Scientist: The target is a sterol carrier protein from Thermoproteus: MPSNSSAFRPTQDWLAEVCRSISAEKAPPELSIVATEVPWEPSGHITLYFRFENGRCIEAKLLQGKIISRYTLSARYEDLLRIMEGRLSPFAAVPLGKLKIEKGTLGELADYMPLALEIVEAARDSAKNFS

The starting antibody Fv is: VH: EVQLVESGGGLVQPGGSLRLSCAASGFIFGKYEIHWVRQSPGKGLEWVARIIIMINRKRYADSVKGRFTISADTSKNTAYLQMNSLRAEDTAIYYCSRTAFEPVDILAYWGQGTLVTVSS VL: DIQMTQSPILLSASVGDRVTITCRASQDIGYELAWYQQRTNGSPRLLIYSSNNLASGVPSRFSGSRSGTDFTLTISSLQPEDEADYYCQQFFFYPYTFGAGTKVEIK

Predicted starting complex, target first:
């Protein structure tokens, strides 16, 4: 098994497995998580895009570039990897300025904190399958 | 001030049951993970179980899977470890521990422990 | 399961000495290792996380380092209150596993 701390790169297959594992009581219809300063991407940006129905992830796409949806968060690539690997809690990432709200209200996004933890738990488990 | 206080340990016969409690204070209980770790002379420190409280996601060591159940009650700021079908090798001091935010998986705070003795 | 091999089992040193404890992981765990102190009749206390980061409230005489799968805890100038058992723990992959411990005694 390769180490998940140094070599992991998000892939579509990884993201599809993450999506299959998510189950939350509340989710927005769509969510974009934009990674900035991506060293292997010419535009410097990728987007983890999720669609939800009834608290289930029904679609997730790894997109090139900065793709804005109704609810959009952003983070530097290295910080996003730390969050997805469970090394930095979403509860700390926002006040530290490492996860920013690009679109959406704080009140609405606070209601989705359980979803954020579900995404991180699924991402950690899936990373072990693909690393 | 973060505090974790374990209780519920005692002497029990093999095949018996005990319920351990971990009463928490000084932090927002639902934002963290709670882990149980046990310590015995034969096996040293051994991770047992953890719960992500807000989403009720649980993991167990293979040695206790199917016999132990971790849970949490946010209205009481208390985590629990239900231990069934106890065996001699479950004899240990049981600690609860709260994680941190960076990294999440670190066992940053520990209670004082509660002794469980399984003996016929 | 990832095994953590800790040495020495027992270390006897004088106040002011520099002491070093080592821990070897059975596979690559990156930097995902923590060090704990446990005094007699006490609970484990986090000293170092992620291999080389000092936990809040821990004296600066404690430090950690990594070389591949070998990890080191160093106490630069041993103090009387440092007499304790010391444990390493990996948090790379479940189940989390601990070293067997190193007892540090003051001569």

Numbering is sequential along each chain, with H: for heavy, L: for light and no prefix for the target. How does it sit?

Colleague: Every structure and binding outcome here is computed, not measured. In CDR-H2, H:M54 and H:I55 cover a hydrophobic patch spanning F91, M113, P114 and L117, while H:R57, H:R50 and H:R59 pair with E118, E121 and D125. CDR-H3 follows the loop from G86 to S89. H:E33 and H:D105 form salt bridges with R124, and the light chain reaches R87 and K128.

Scientist: Do H:K31D, H:I52V and H:F101D together reduce binding?

Colleague: Yes, predicted binding drops sharply, and no reliable pose emerges. H:K31 lay against F91, H:I52 against E121, and H:F101 against S89, F91 and A92. Aspartates probably suit the nonpolar surface around F91 poorly, though no replacement can be blamed individually.

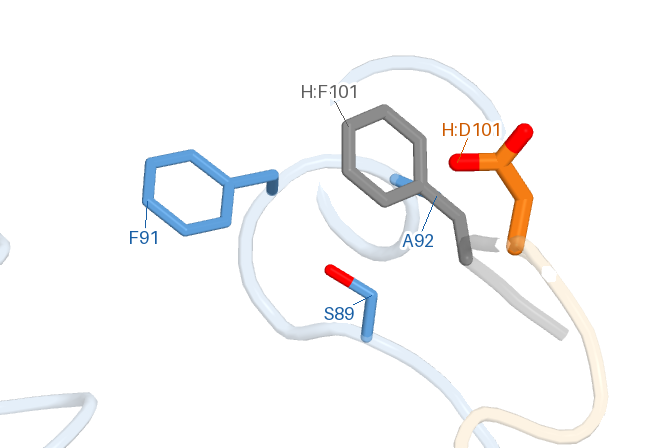
H:F101D beside S89, F91 and A92, with the old side chain gray, the new one orange and target residues blue. In every panel, a dashed line is a polar contact in that particular model; some don't hold up in repeat predictions, and the text doesn't count them.

Scientist: Is L:F92H, in CDR-L3, likely to make the binder stickier?

Colleague: Yes, the prediction is stickier, and this becomes the working design. Phenylalanine only grazed K128. Histidine, a ring with polar nitrogens, hydrogen-bonds to N4 and adds a backbone hydrogen bond with K128. H:D105 and the backbone of L:F91 also engage K128.

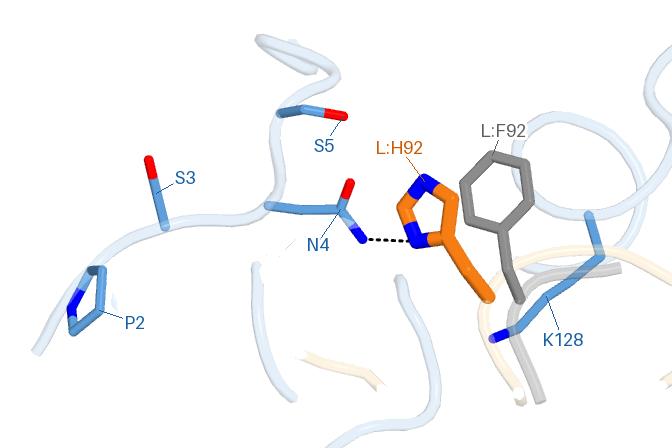
L:F92H with the target's P2 through S5 and K128.

Scientist: Good or bad for binding: H:V104P?

Colleague: Neither, in the model, so valine stays. Proline still rests on L88 and S89 but, lacking an amide hydrogen, gives up the backbone hydrogen bond with G86. New contacts with R87 may offset that and the loss of H:E33's bridge to R124.

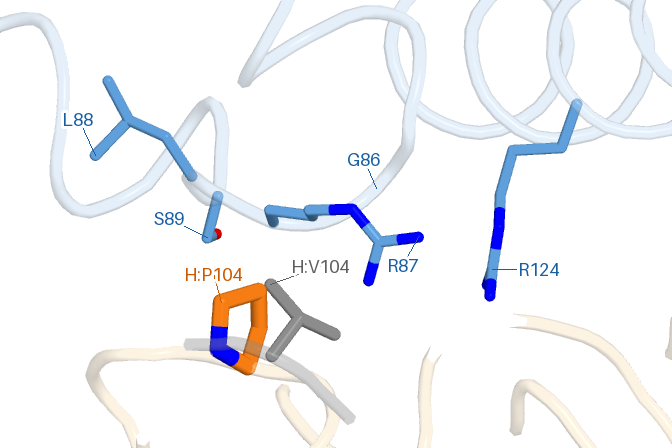
H:V104P with G86 through S89 and R124.

Scientist: Is binding lost with H:E33Q plus H:D105T?

Colleague: Yes, predicted binding declines steeply. Both acids paired with R124, and H:D105 also with K128. Glutamine finds no lasting partner, threonine merely brushes G86, and the pose shifts. Removing those charges with little in return may be the cost.

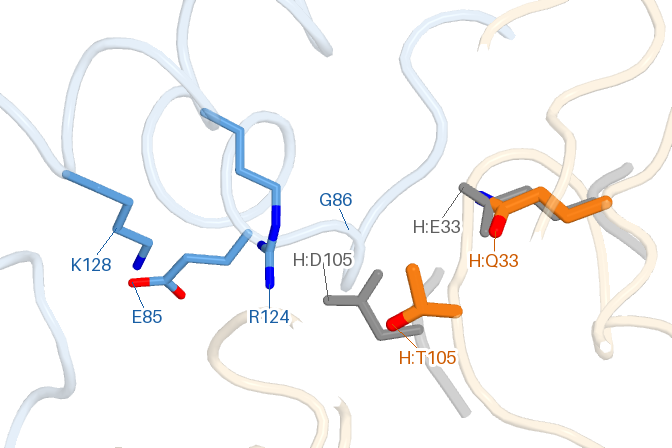
H:D105T and H:E33Q with E85, G86, R124 and K128.

Scientist: Does binding survive H:M54L with H:D105S intact?

Colleague: No, it is predicted to weaken greatly, with no dependable pose. Leucine keeps position 54 hydrophobic, whereas serine cannot reproduce the salt bridges to R124 and K128. That makes serine the likelier culprit, but this mutant cannot separate them.

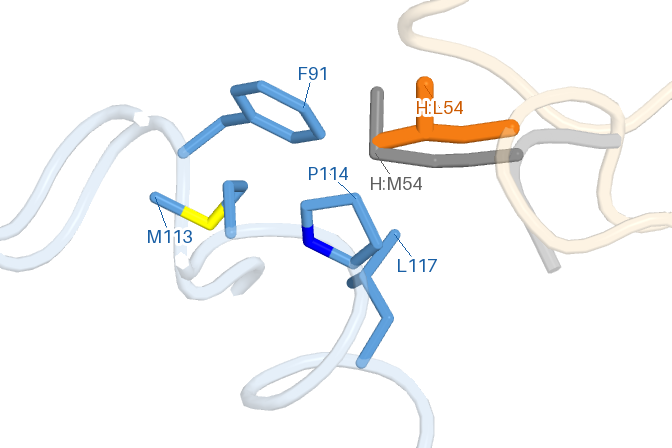
H:M54L with F91, M113, P114 and L117.

Scientist: Would L:H92W outcompete the working design?

Colleague: No, it is expected to lose. Tryptophan keeps the backbone bond with K128 but drops the hydrogen bond to N4, and H:D105 and L:F91 let go of K128. The bulkier ring may fit this polar corner less well.

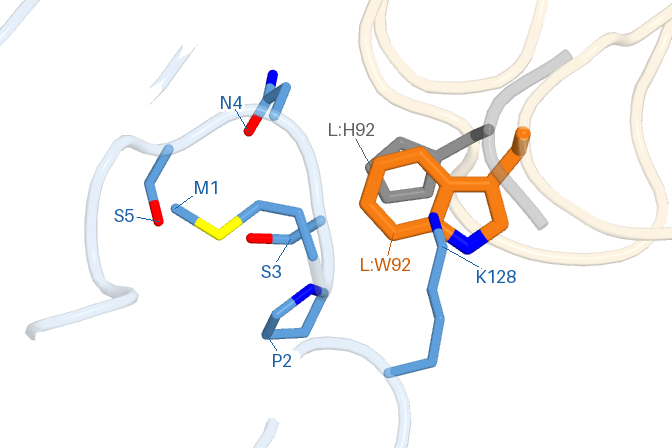
L:H92W with M1 through S5 and K128.

Scientist: Does H:K31F with L:H92Y reduce binding?

Colleague: No, predicted binding holds about level, and neither is kept. Phenylalanine in CDR-H1 extends the contact from F91 to M113, while tyrosine loses histidine's bonds with N4 and K128. A gain and a loss may be cancelling.

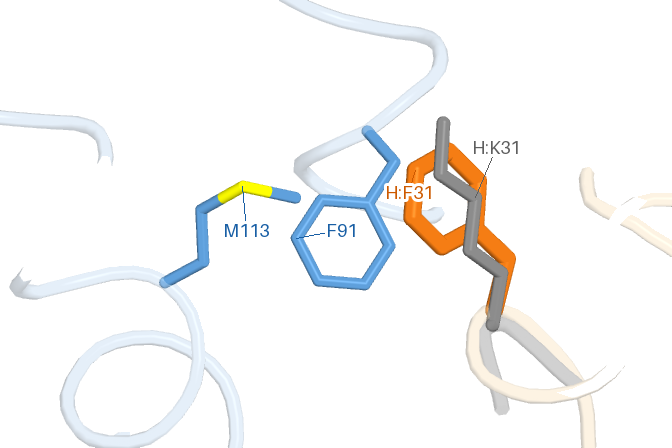
H:K31F with F91 and M113.

Scientist: Is H:R57Y with H:P103L likely to make it stickier?

Colleague: No, likely far less sticky, and the model cannot place it confidently. H:R57 paired with E118 and hydrogen-bonded to the S21 backbone, while H:P103 leaned on R87. Tyrosine cannot supply that positive charge, although leucine may share the blame.

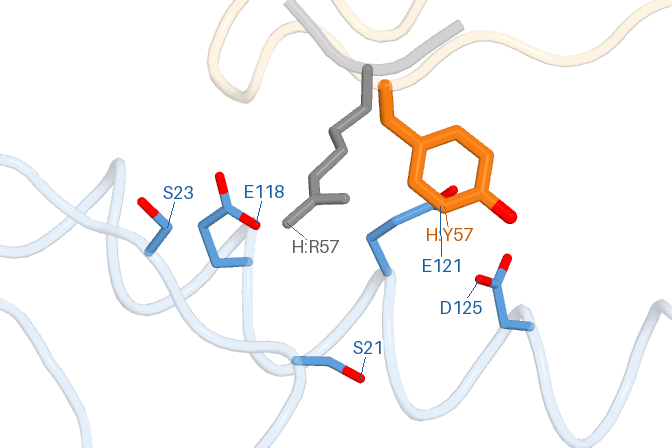
H:R57Y laid onto the earlier design's pose, with S21, S23, E118, E121 and D125.

Scientist: Good or bad: H:R57Q with L:F93L?

Colleague: Very bad, by prediction, with no trustworthy pose. Glutamine cannot form a salt bridge with E118, and leucine replaces the ring lying against K128. Both mutants lacking H:R57 fare poorly, which suggests the arginine matters, but each carries another replacement.

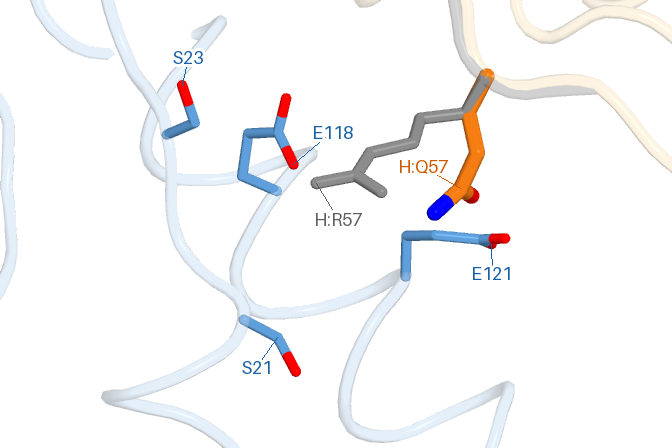
H:R57Q laid onto the earlier design's pose, with S21, S23, E118 and E121.

Scientist: Is binding lost with H:E33L alone?

Colleague: Yes, computed binding falls heavily, and no clear pose remains. Leucine can neither pair with R124 nor hydrogen-bond through its side chain, so a purely hydrophobic residue seems unsuitable here in this design.

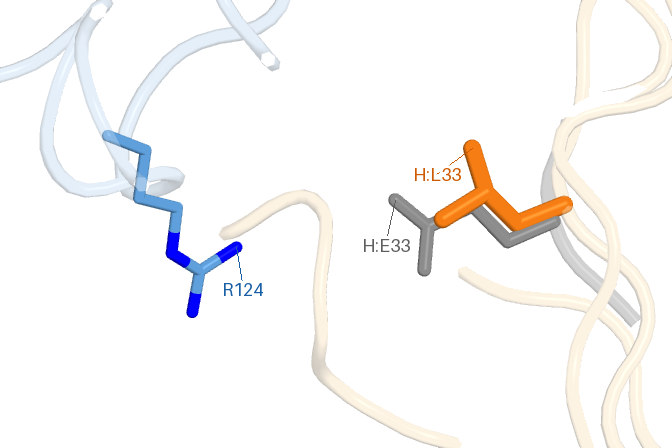
H:E33L with R124.

Scientist: Does binding survive H:K31Q intact?

Colleague: Yes, it is predicted to be about unchanged, so the working design stands. Glutamine rests on F91 as lysine did, suggesting that this contact needs no positive charge.

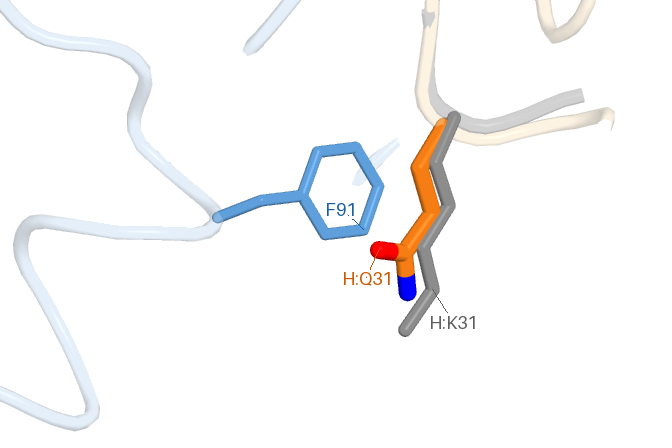
H:K31Q with F91.

Scientist: Would H:K31Q, H:P103I and H:D105L together outcompete the working design?

Colleague: Yes, the model expects so, and all three carry forward. H:Q31 stays on F91, isoleucine only skims R87, and leucine trades the bridges to R124 and K128 for packing on G86. H:E102 takes over the S89 backbone bond from H:F101 and gains A92 and L96. H:K31Q was neutral alone, so the CDR-H3 pair probably helps by reseating the loop. Position 105 evidently need not be acidic.

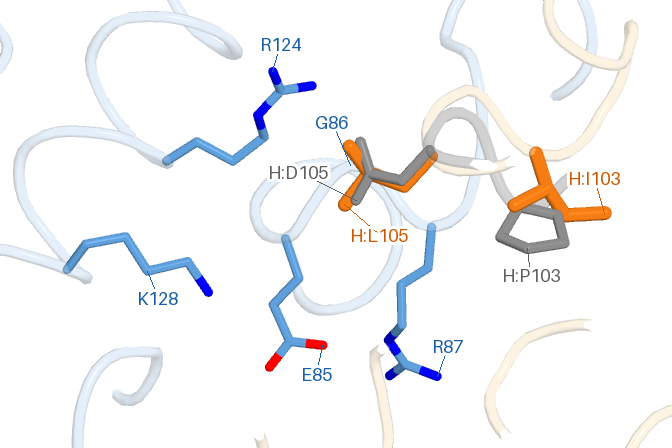
H:D105L and H:P103I with E85, G86, R87, R124 and K128.

Scientist: Does H:V104P with L:F91Y reduce binding?

Colleague: No, predicted binding increases, and both join the working design. Valine now touched only S89, whereas proline lies along G86, L88 and S89. The tyrosine makes no sustained target contact, but L:E32 gains a bridge to R87 and L:Y94 a hydrogen bond to R124. Proline was neutral earlier, so the altered loop or the tyrosine may make the difference.

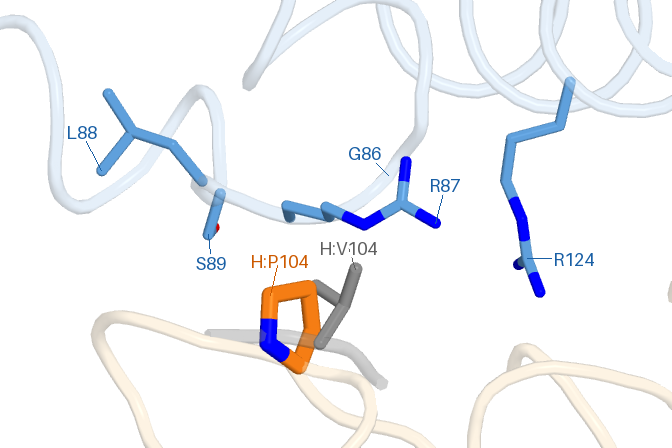
H:V104P with G86 through S89 and R124.

Scientist: Is H:L105R with L:D28E likely to make it stickier?

Colleague: No, likely less sticky. Leucine sat against G86 and R87, while arginine moves against R124, where like charges probably repel. Glutamate in CDR-L1 loses aspartate's faint contact with S3 and N4, and H:I103 and L:E32 both release R87.

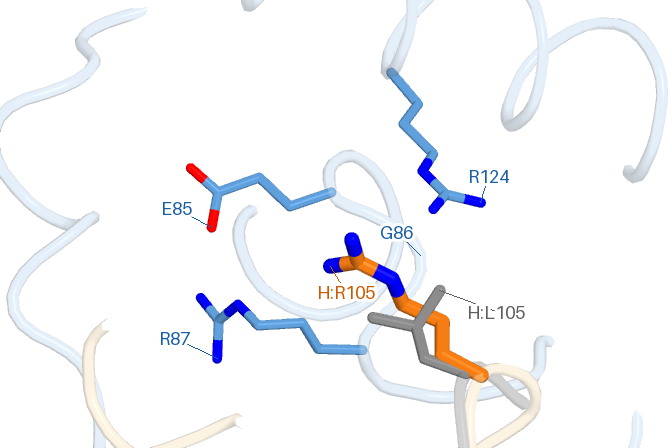
H:L105R with E85, G86, R87 and R124.

Scientist: Good or bad: H:E33Q with H:M54L?

Colleague: Good, in the prediction, and both are kept. H:E33 was by now hardly reaching R124, so glutamine's lack of contact probably costs little. Leucine covers the same patch as methionine. R124 now pairs with L:E32, bonds with the backbones of L:Y91 and L:H92, and no longer crowds the positive H:R50. Each replacement appeared earlier in a much poorer mutant, so context seems decisive, and neither earns sole credit.

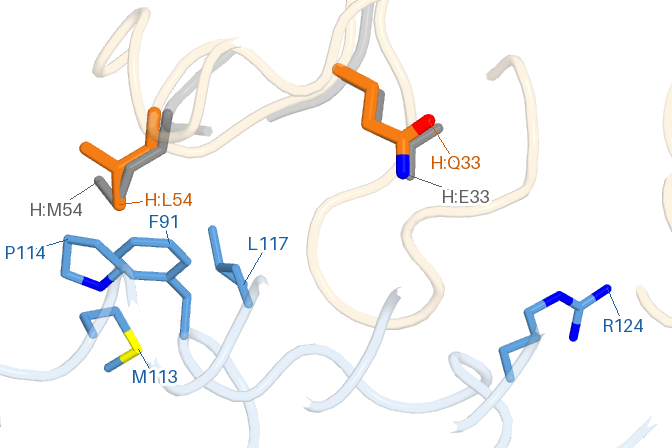
H:M54L and H:E33Q with F91, M113, P114, L117 and R124.

Scientist: Is binding lost with H:I52K plus H:I55M?

Colleague: Yes, predicted binding declines drastically, leaving no credible pose. H:I52 packed against E121, and H:I55 against P114, L117 and E118. Lysine might seem a partner for E121, but H:R50 already fills that role. Crowded charge or disturbed packing could be responsible.

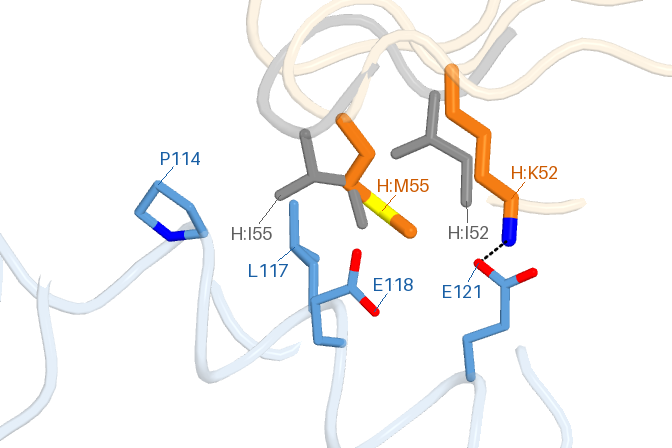
H:I55M and H:I52K with P114, L117, E118 and E121.

Scientist: Which design comes out best overall?

Colleague: The one carrying H:K31Q, H:E33Q, H:M54L, H:P103I, H:V104P, H:D105L, L:F91Y and L:F92H. Its predicted binding is far better than the start's, with a confidently modelled interface.

Its sequence is: VH: EVQLVESGGGLVQPGGSLRLSCAASGFIFGQYQIHWVRQSPGKGLEWVARIIILINRKRYADSVKGRFTISADTSKNTAYLQMNSLRAEDTAIYYCSRTAFEIPLILAYWGQGTLVTVSS VL: DIQMTQSPILLSASVGDRVTITCRASQDIGYELAWYQQRTNGSPRLLIYSSNNLASGVPSRFSGSRSGTDFTLTISSLQPEDEADYYCQQYHFYPYTFGAGTKVEIK

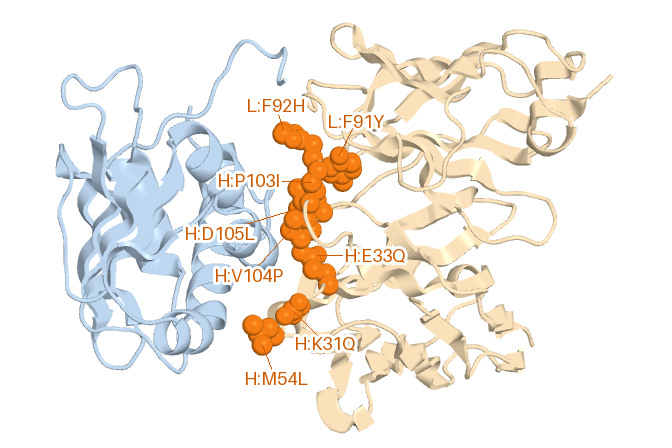
The final complex, with the target pale blue, the binder pale orange and side chains differing from the start as orange spheres.

Scientist: So what does this target want from a binder?

Colleague: The predictions favor hydrophobic side chains at H:54, H:55 and H:101 over the surface around F91 and L117, with isoleucine at H:52. Arginines at H:50, H:57 and H:59 meet the acidic stretch of E118, E121 and D125. Along G86 to S89, they favor a backbone bond from H:E102 followed by nonpolar isoleucine, proline and leucine. R124 and K128 are served by L:E32, the CDR-L3 backbone and L:F93, with histidine preferred at L:92. H:31 is comparatively tolerant.

They disfavor leucine at H:33 and tryptophan at L:92. Less certainly, because these came in combinations, they argue against acids beside the target's F91, losing H:R57, lysine at H:52, and serine, threonine or arginine at H:105. Acids facing R124 appear dispensable only when other contacts make up for them.